The target is a sensory transduction regulator from Halobacteriales.

Target sequence: MREEQGSETKEALVSAFAEFGGENLRDIWLFDQSDFEMLYLRDDVADKLEEIDVSKFVDNERFGFVTRDTYDQLYYASYRYTVRGFDDFEQFRMFFADDERNVGVFASLDLKSGGHDYESLFQHVTDIASGYDVPTVAVAETDQ

Starting minibinder sequence: SDEEEEENVRIAKKLKKKIKKMIKEGKKIDNSPEAKYELKEEIAETIIKEAEKQGLDNKNLIAKLLPILDWAEIQLAQ

Predicted structure:
């Protein structure tokens, strides 16, 4: 049951990112402290990733848990999301949390004329998260 | 005030120097992802302790300290 609800959350997340990014959506990754899971990967990006270790990118995104917690502990501001800009794409990252779980999602998008409205994406994803359980990161398959 | 701002800048600069040293020494000992994550937690604790020492109502100072955490993340990712 819990895994089935997590699957519904993941499907809703993928749909939200796909609606937002369209052709510009490159990839979506779900992660926690220990594991990560690919939710979407565009074919041309997959070619680029064959030569790199995705876990190293995820390790960098895990640092965000500490940042979010520090902002909260200092009562300065509530963390919402981070956007990183690169030469030819951008990366969006946000977190989900409940009493038991601490999970993040990040996605990359091709650059868009006029920019992407990441605030609207954050609101949409947050609305989805309010309607479902926090998603569970699936463990990588054992056949590889 | 100008005097308060100058003091806040001095505090942030001194803390960043301390954190730069922590990163340099920590990476020499263990540069694994787990060790780097723990080092970022230690850096965050250092920032929190300084903010508590100076007063959590000093929001102008806290606004200068929090970016040090983002800067540290970039250094650790290298």
């Amino acid at each position: 049951m819990r895994e089935e609800q997590g699957s519904e959350t993941k499907e809703a997340l993928v749909s939200a990112f796909a609606e937002f990014g369209g052709e510009n959506l490159r990839d979506i990754w779900l992660f926690d402290q220990s594991d990560f899971e690919m939710l979407y990967l565009r074919d041309d990006v997959a070619d680029k990733l064959e030569e790199i270790d995705v876990s190293k990118f995820v390790d960098n995104e895990r640092f965000g848990f500490v940042t979010r917690d520090t902002y909260d502990q200092l009562y300065y501001a509530s963390y919402r999301y981070t956007v990183r800009g690169f030469d030819d794409f951008e990366q969006f990252r946000m977190f989900f949390a409940d009493d038991e779980r601490n999970v993040g999602v990040f996605a990359s998008l091709d650059l868009k004329s006029g920019g992407h409205d990441y605030e609207s994406l954050f609101q949409h994803v947050t609305d989805i998260a309010s309607g479902y359980d926090v998603p569970t990161v699936a463990v990588a398959e054992t056949d590889q | 005030s100008d005097e308060e701002e100058e003091e806040n800048v001095r505090i942030a600069k001194k803390l960043k120097k301390k954190i730069k040293k922590m990163i340099k020494e920590g990476k020499k000992i263990d540069n694994s992802p787990e060790a780097k994550y723990e080092l970022k937690e230690e850096i965050a604790e250092t920032i929190i302790k300084e903010a508590e020492k100076q007063g959590l109502d000093n929001k102008n100072l806290i606004a200068k300290l929090l970016p040090i955490l983002d800067w540290a993340e970039i250094q650790l990712a290298q």

The structures and outcomes described here are computed by a structural model, so they are plausible predictions that no measurement has confirmed.

## Trial 1: Ile62 to Val

Changing Ile62 to Val, in helix 3 of the binder, is predicted to leave binding about the same. Isoleucine rests against the target's Leu74 and Tyr76, and valine, one carbon smaller, still reaches both. Nearby, the binder's Leu56 meets target Tyr75, while its Ala51 loses touch with target Leu74. Either branched hydrophobic side chain seems adequate here. The starting design remains the current lead, the design on which the next substitution is made.

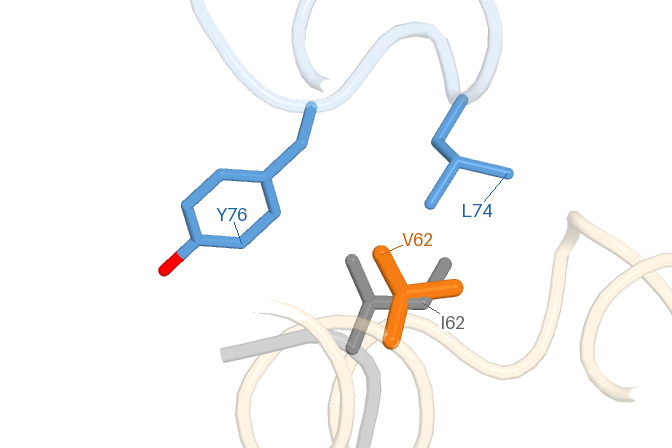
Binder Ile62 to Val beside target Leu74 and Tyr76, with the old side chain in gray, the new one in orange and the target's residues in blue. Here and below, any dashes link polar atoms that lie close in one sampled model; the text goes by what most predictions agree on, which may be fewer bonds.

## Trial 2: Ile48 to Asn and Glu73 to Ser

Together, Ile48 to Asn in binder helix 2 and Glu73 to Ser in helix 3 are predicted to diminish binding greatly. In the current lead, Ile48 lies against target Thr70, Gln73 and Leu74, while Glu73 touches target Phe63 and forms a salt bridge with target Arg84.

The variant cannot be placed reliably on the target, so its contacts are unknown. Making a hydrophobic contact polar could be costly, as could removing a charge pair, but this trial cannot separate the two. Neither substitution is kept.

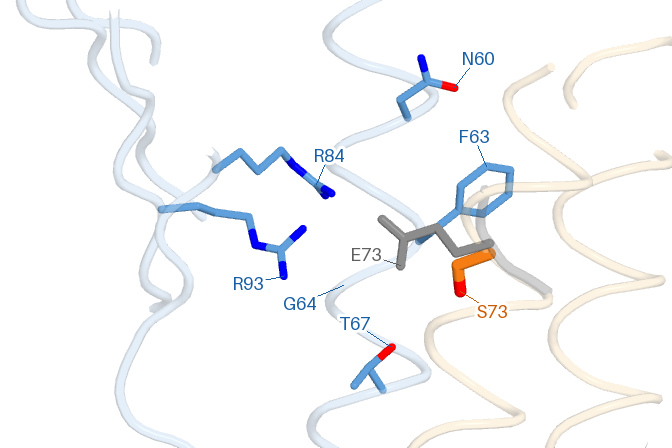
Binder Glu73 to Ser, with the variant superimposed on the earlier design's pose near target Phe63, Thr67, Arg84 and Arg93.

## Trial 3: Ala77 to Gly

Ala77 to Gly, in the binder's C-terminal loop, has no appreciable effect on predicted binding. Alanine only grazes the target's Asn60 and Phe63, and glycine does likewise, so the methyl group probably contributes little. The current lead keeps its alanine.

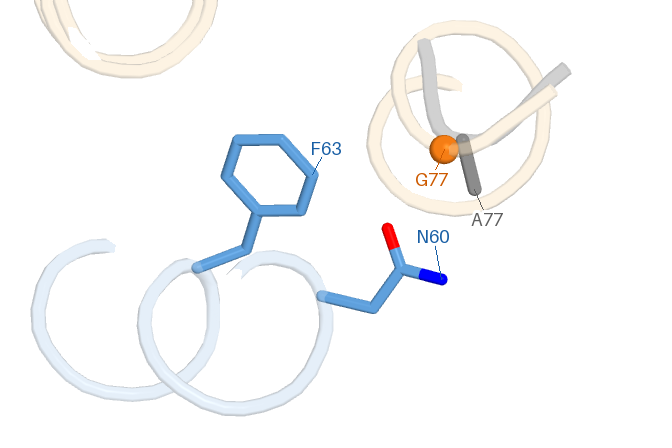
Binder Ala77 to Gly next to target Asn60 and Phe63.

## Trial 4: Lys40 to Leu

The substitution Lys40 to Leu, in binder helix 2, is predicted to boost binding. Lysine lies across target Phe63 and Val66 and makes hydrogen bonds to the target's Thr67 and Phe63 backbone. Leucine retains the packing and gives up those bonds. Elsewhere, binder Asp70 gains contact with target Tyr71, binder Gln78 makes a backbone hydrogen bond with target Asn60, and binder Ile62 parts from target Tyr76.

A likely explanation is that this nonpolar patch suits leucine better. Burying lysine's charge means stripping water from it, a cost that hydrogen bonds do not always repay. The Leu40 variant becomes the current lead.

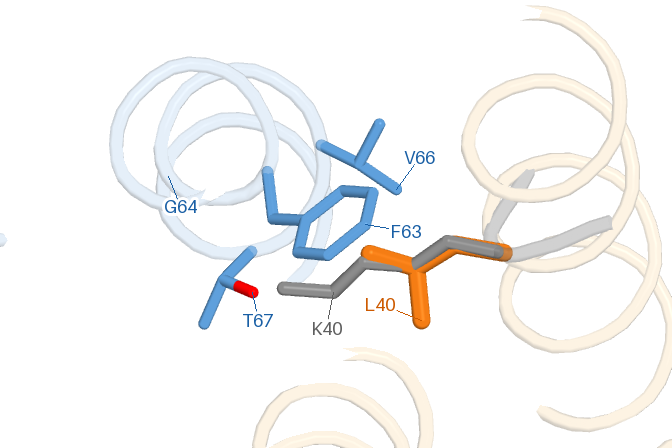
Binder Lys40 to Leu among target Phe63, Gly64, Val66 and Thr67.

## Trial 5: Glu34 to Lys

With Glu34 to Lys, early in binder helix 2, predicted binding holds steady. Neither side chain makes a lasting contact with the target, which probably explains why even a charge reversal is tolerated. Binder Ile62 regains its contact with target Tyr76 without evident benefit, and the substitution is not carried forward.

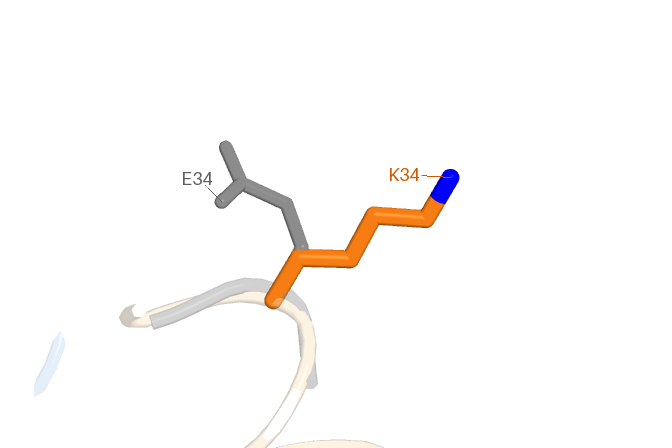
Binder Glu34 to Lys, with no target residue near enough to be drawn.

## Trial 6: Tyr37 to Leu and Glu73 to His

Pairing Tyr37 to Leu in binder helix 2 with Glu73 to His in helix 3 is predicted to diminish binding sharply. Tyr37 hydrogen-bonds to target Gln33 and lies against target Arg62, Phe63 and Val66. Glu73, in the current lead, touches target Phe63, hydrogen-bonds to Thr67 and forms salt bridges with Arg84 and Arg93.

Each replacement retains only the contact with target Phe63, and binder Gln78 also loses its bond to target Asn60. Both positions shed plausible sources of affinity, so this trial alone cannot apportion the loss. The pair is discarded.

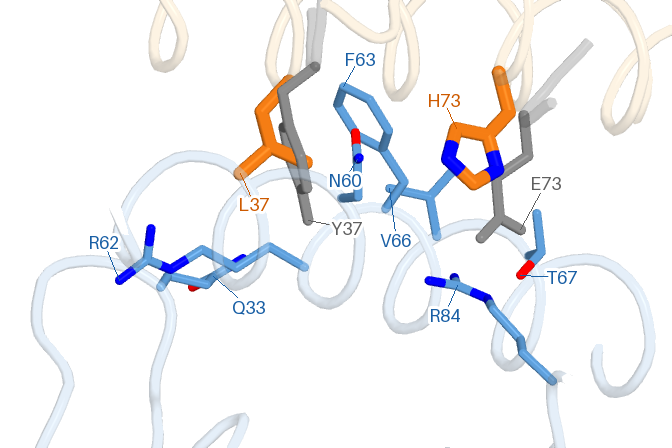
Binder Tyr37 to Leu and Glu73 to His, with target residues including Gln33, Arg62, Phe63, Thr67 and Arg84.

## Trial 7: Ser32 to Gly and Glu34 to Lys

Ser32 to Gly, in the loop before binder helix 2, combined with Glu34 to Lys, leaves predicted binding essentially unchanged. Neither position engages the target steadily before or after. Glycine allows a backbone more freedom, but that appears to matter little here. The current lead stands.

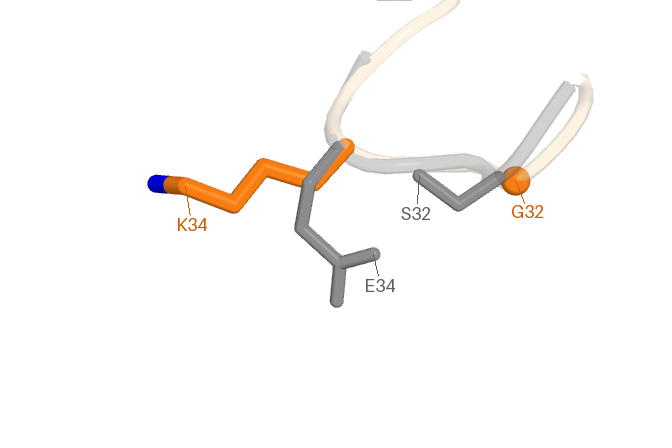
Binder Ser32 to Gly and Glu34 to Lys, with no target residue within drawing range.

## Trial 8: Tyr37 to Leu

On its own, the binder's Tyr37 to Leu is predicted to diminish binding. Leucine again holds on to target Phe63 but loses Arg62, Val66 and the hydrogen bond to Gln33. Being hydrophobic is apparently not enough, since tyrosine also offers a broad ring and a hydroxyl group at its tip.

The loss is smaller than in trial 6, which suggests that Glu73 to His adds harm of its own in that pair. Tyr37 stays.

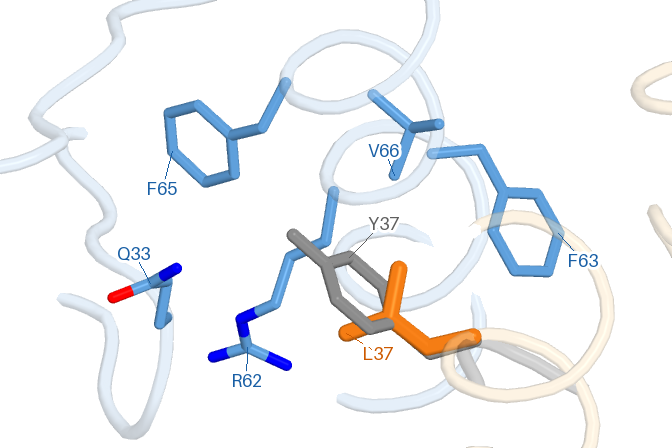
Binder Tyr37 to Leu facing target Gln33, Arg62, Phe63, Phe65 and Val66.

## Trial 9: Leu76 to Ile

At the end of binder helix 3, Leu76 to Ile makes little difference to predicted binding. Both isomers sit against target Phe63, so the exact branching seems unimportant. Binder Ala77 picks up contact with the same ring, while binder Gln78 loses its backbone hydrogen bond with target Asn60. The current lead retains leucine.

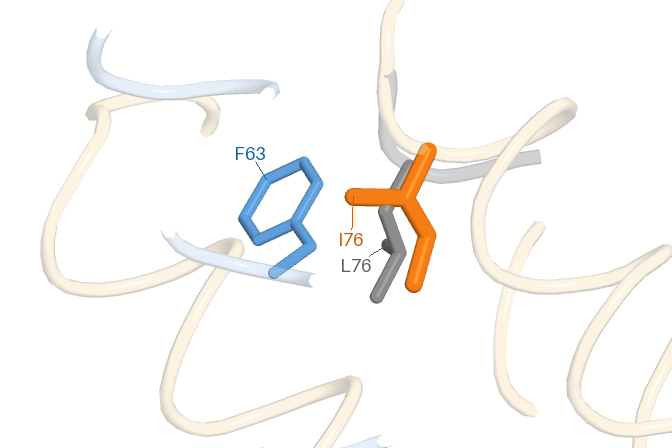
Binder Leu76 to Ile against target Phe63.

## Trial 10: Ala44 to Gln and Ala51 to Trp

Two substitutions in binder helix 2, Ala44 to Gln and Ala51 to Trp, are predicted to diminish binding severely. Ala44 touches target Thr70; glutamine keeps that contact, adds a hydrogen bond to it and reaches target Val66. Trp51 meets target Leu74, as alanine does. Meanwhile, binder Ile48 loses contact with target Thr70, and binder Glu73 gains packing against target Thr67.

These contacts do not readily explain so large a loss. Bigger side chains may crowd a closely fitting surface, though either substitution could be responsible. Both alanines are retained.

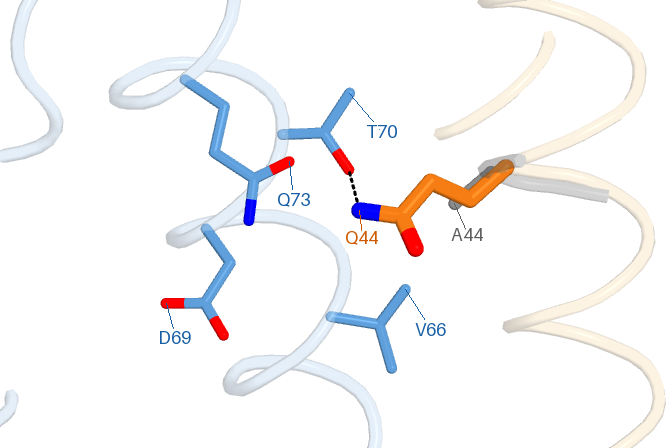
Binder Ala44 to Gln near target Val66, Asp69, Thr70 and Gln73.

## Trial 11: Tyr37 to Glu and Ala77 to Asn

The binder next receives Tyr37 to Glu and Ala77 to Asn, a combination predicted to diminish binding. Like leucine before it, Glu37 keeps target Phe63 but loses Gln33, Arg62 and Val66. Asn77 touches target Asn60 just as alanine does in the current lead.

New contacts from binder Glu41 to target Val66 and from binder Ile62 to target Tyr76 do not make up the difference. Given trial 8, losing tyrosine is the likelier cause, although Asn77 is not tested alone. Neither substitution is adopted.

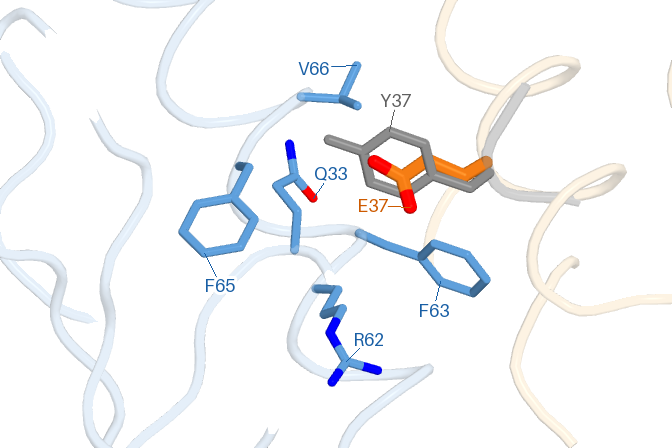
Binder Tyr37 to Glu with target Gln33, Arg62, Phe63, Phe65 and Val66.

## Trial 12: Ala63 to Val and Glu73 to Asn

Ala63 to Val and Glu73 to Asn, both in binder helix 3, leave predicted binding roughly level. Val63 gains a contact with target Tyr76. Asn73 loses the salt bridges to target Arg84 and Arg93 but keeps the Phe63 contact and the hydrogen bond to Thr67. Other contacts shift too: binder Leu56 reaches target Tyr75, for example, while binder Leu69 leaves target Thr67.

Because histidine lacks the Thr67 bond in trial 6, that bond may matter more than the charge. Alternatively, Val63 may offset a loss at position 73. The current lead is unchanged.

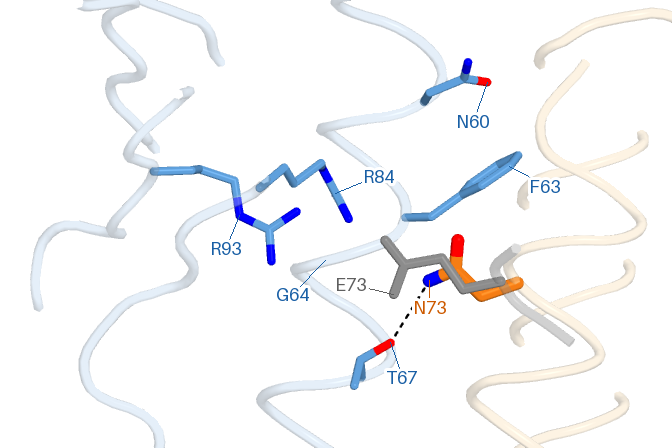
Binder Glu73 to Asn amid target residues including Phe63, Thr67, Arg84 and Arg93.

## Trial 13: Pro67 to His

After Pro67 to His in binder helix 3, binding is predicted to be much as before. Proline just brushes target Tyr71, and histidine finds no consistent partner. Removing a proline can stabilize a helix, but no advantage in predicted binding emerges here, and Pro67 remains.

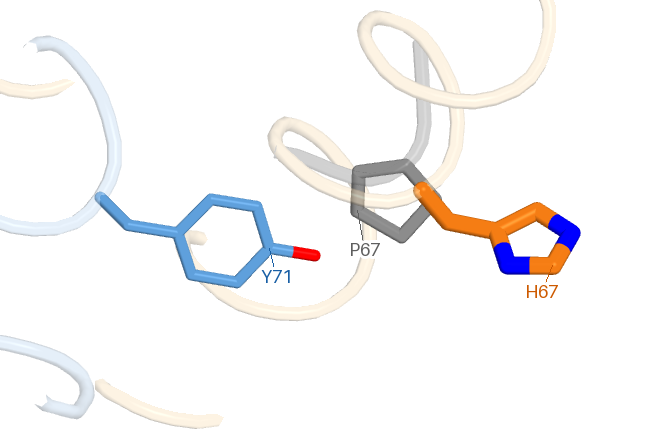
Binder Pro67 to His near target Tyr71.

## Trial 14: Leu66 to Lys and Ala77 to His

Introducing Leu66 to Lys in binder helix 3 and Ala77 to His in the terminal loop is predicted to diminish binding drastically. In the current lead, Leu66 nestles among target Thr70, Tyr71 and Leu74, and Ala77 touches target Asn60. The variant's placement is too uncertain to read new contacts from it.

A charge in leucine's largely nonpolar seat is the more plausible cause, reversing the chemistry of trial 4, but His77 may contribute. Both substitutions are dropped.

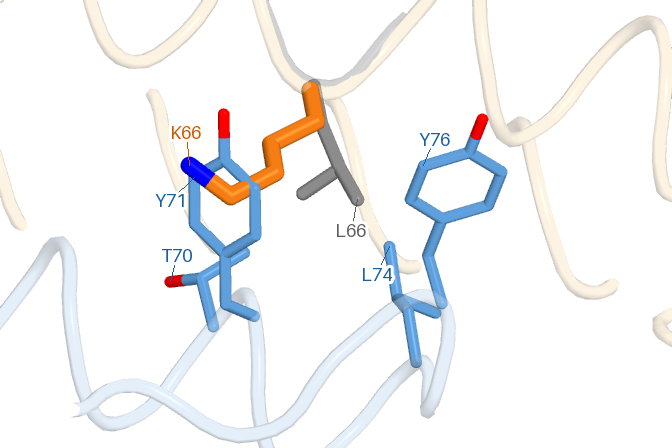
Binder Leu66 to Lys, with the variant overlaid on the earlier design's pose beside target Thr70, Tyr71, Leu74 and Tyr76.

## Trial 15: Ala51 to Gly

Ala51 to Gly, in binder helix 2, is predicted to be about neutral for binding. Alanine's methyl group meets target Leu74, whereas glycine hardly reaches it. That small contact seems dispensable, perhaps because binder Ile48, Ile62 and Leu66 also cover this leucine. The current lead keeps Ala51.

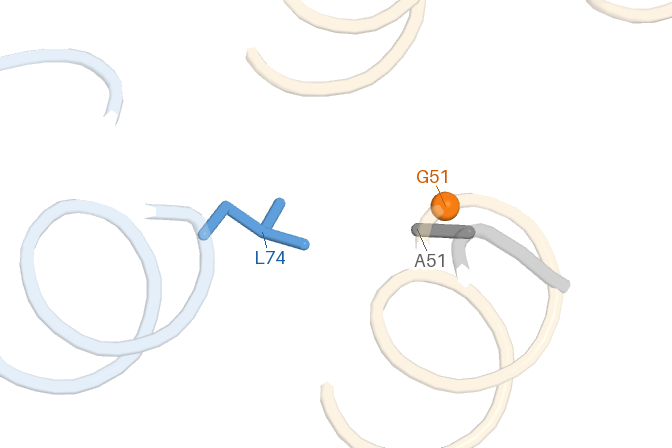
Binder Ala51 to Gly beside target Leu74.

## Trial 16: Leu15 to Met and Asn60 to Asp

Leu15 to Met in binder helix 1 and Asn60 to Asp in binder helix 3 are together predicted to boost binding. Neither position has a persistent target contact before or after, so the contacts do not explain the gain. Methionine might adjust the binder's internal packing, or aspartate might stabilize the start of helix 3, but both ideas are conjecture and neither substitution is tested alone. Both enter the current lead.

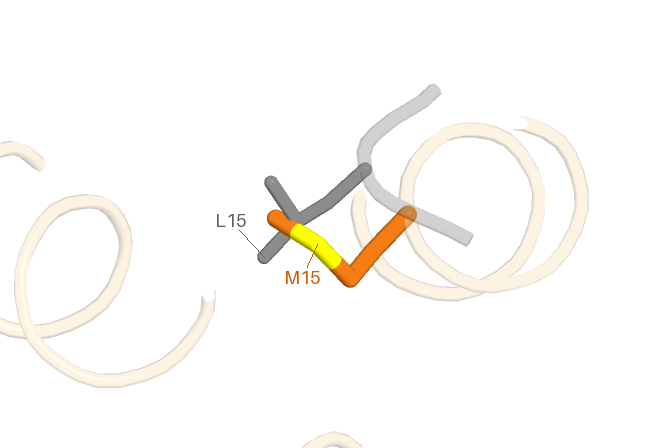
Binder Leu15 to Met, with no target residue close enough to show.

## The resulting design

The best design overall carries Lys40 to Leu, Leu15 to Met and Asn60 to Asp. Together they are predicted to boost binding greatly over the start, and the interface is modelled with confidence.

Final sequence: SDEEEEENVRIAKKMKKKIKKMIKEGKKIDNSPEAKYELLEEIAETIIKEAEKQGLDNKDLIAKLLPILDWAEIQLAQ

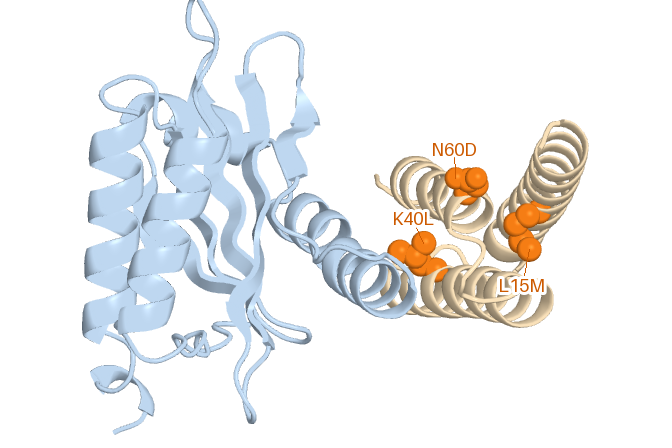
The whole final complex, with the target in pale blue, the binder in pale orange and the side chains that differ from the start as orange spheres.

## What this target wants from a binder

The predictions favor a largely hydrophobic face on binder helices 2 and 3. Around target Phe63 and Val66, they prefer leucine to lysine at binder position 40, and tyrosine to leucine or glutamate at 37, where it also bonds to target Gln33. Binder position 76 accepts leucine or isoleucine. Around target Thr70, Tyr71 and Leu74, the favored designs keep binder Ile48 and Leu66, with isoleucine or valine at 62.

At binder position 73, the predictions support a polar side chain that can hydrogen-bond to target Thr67, with glutamate also pairing with target Arg84 and Arg93. Outside the contact surface, they favor binder Met15 and Asp60 as a pair.

The clearest thing to avoid is losing the binder's Tyr37. Paired substitutions also warn, less certainly, against a polar residue at binder position 48, a charge at 66, histidine or serine at 73, and added bulk at 44 and 51.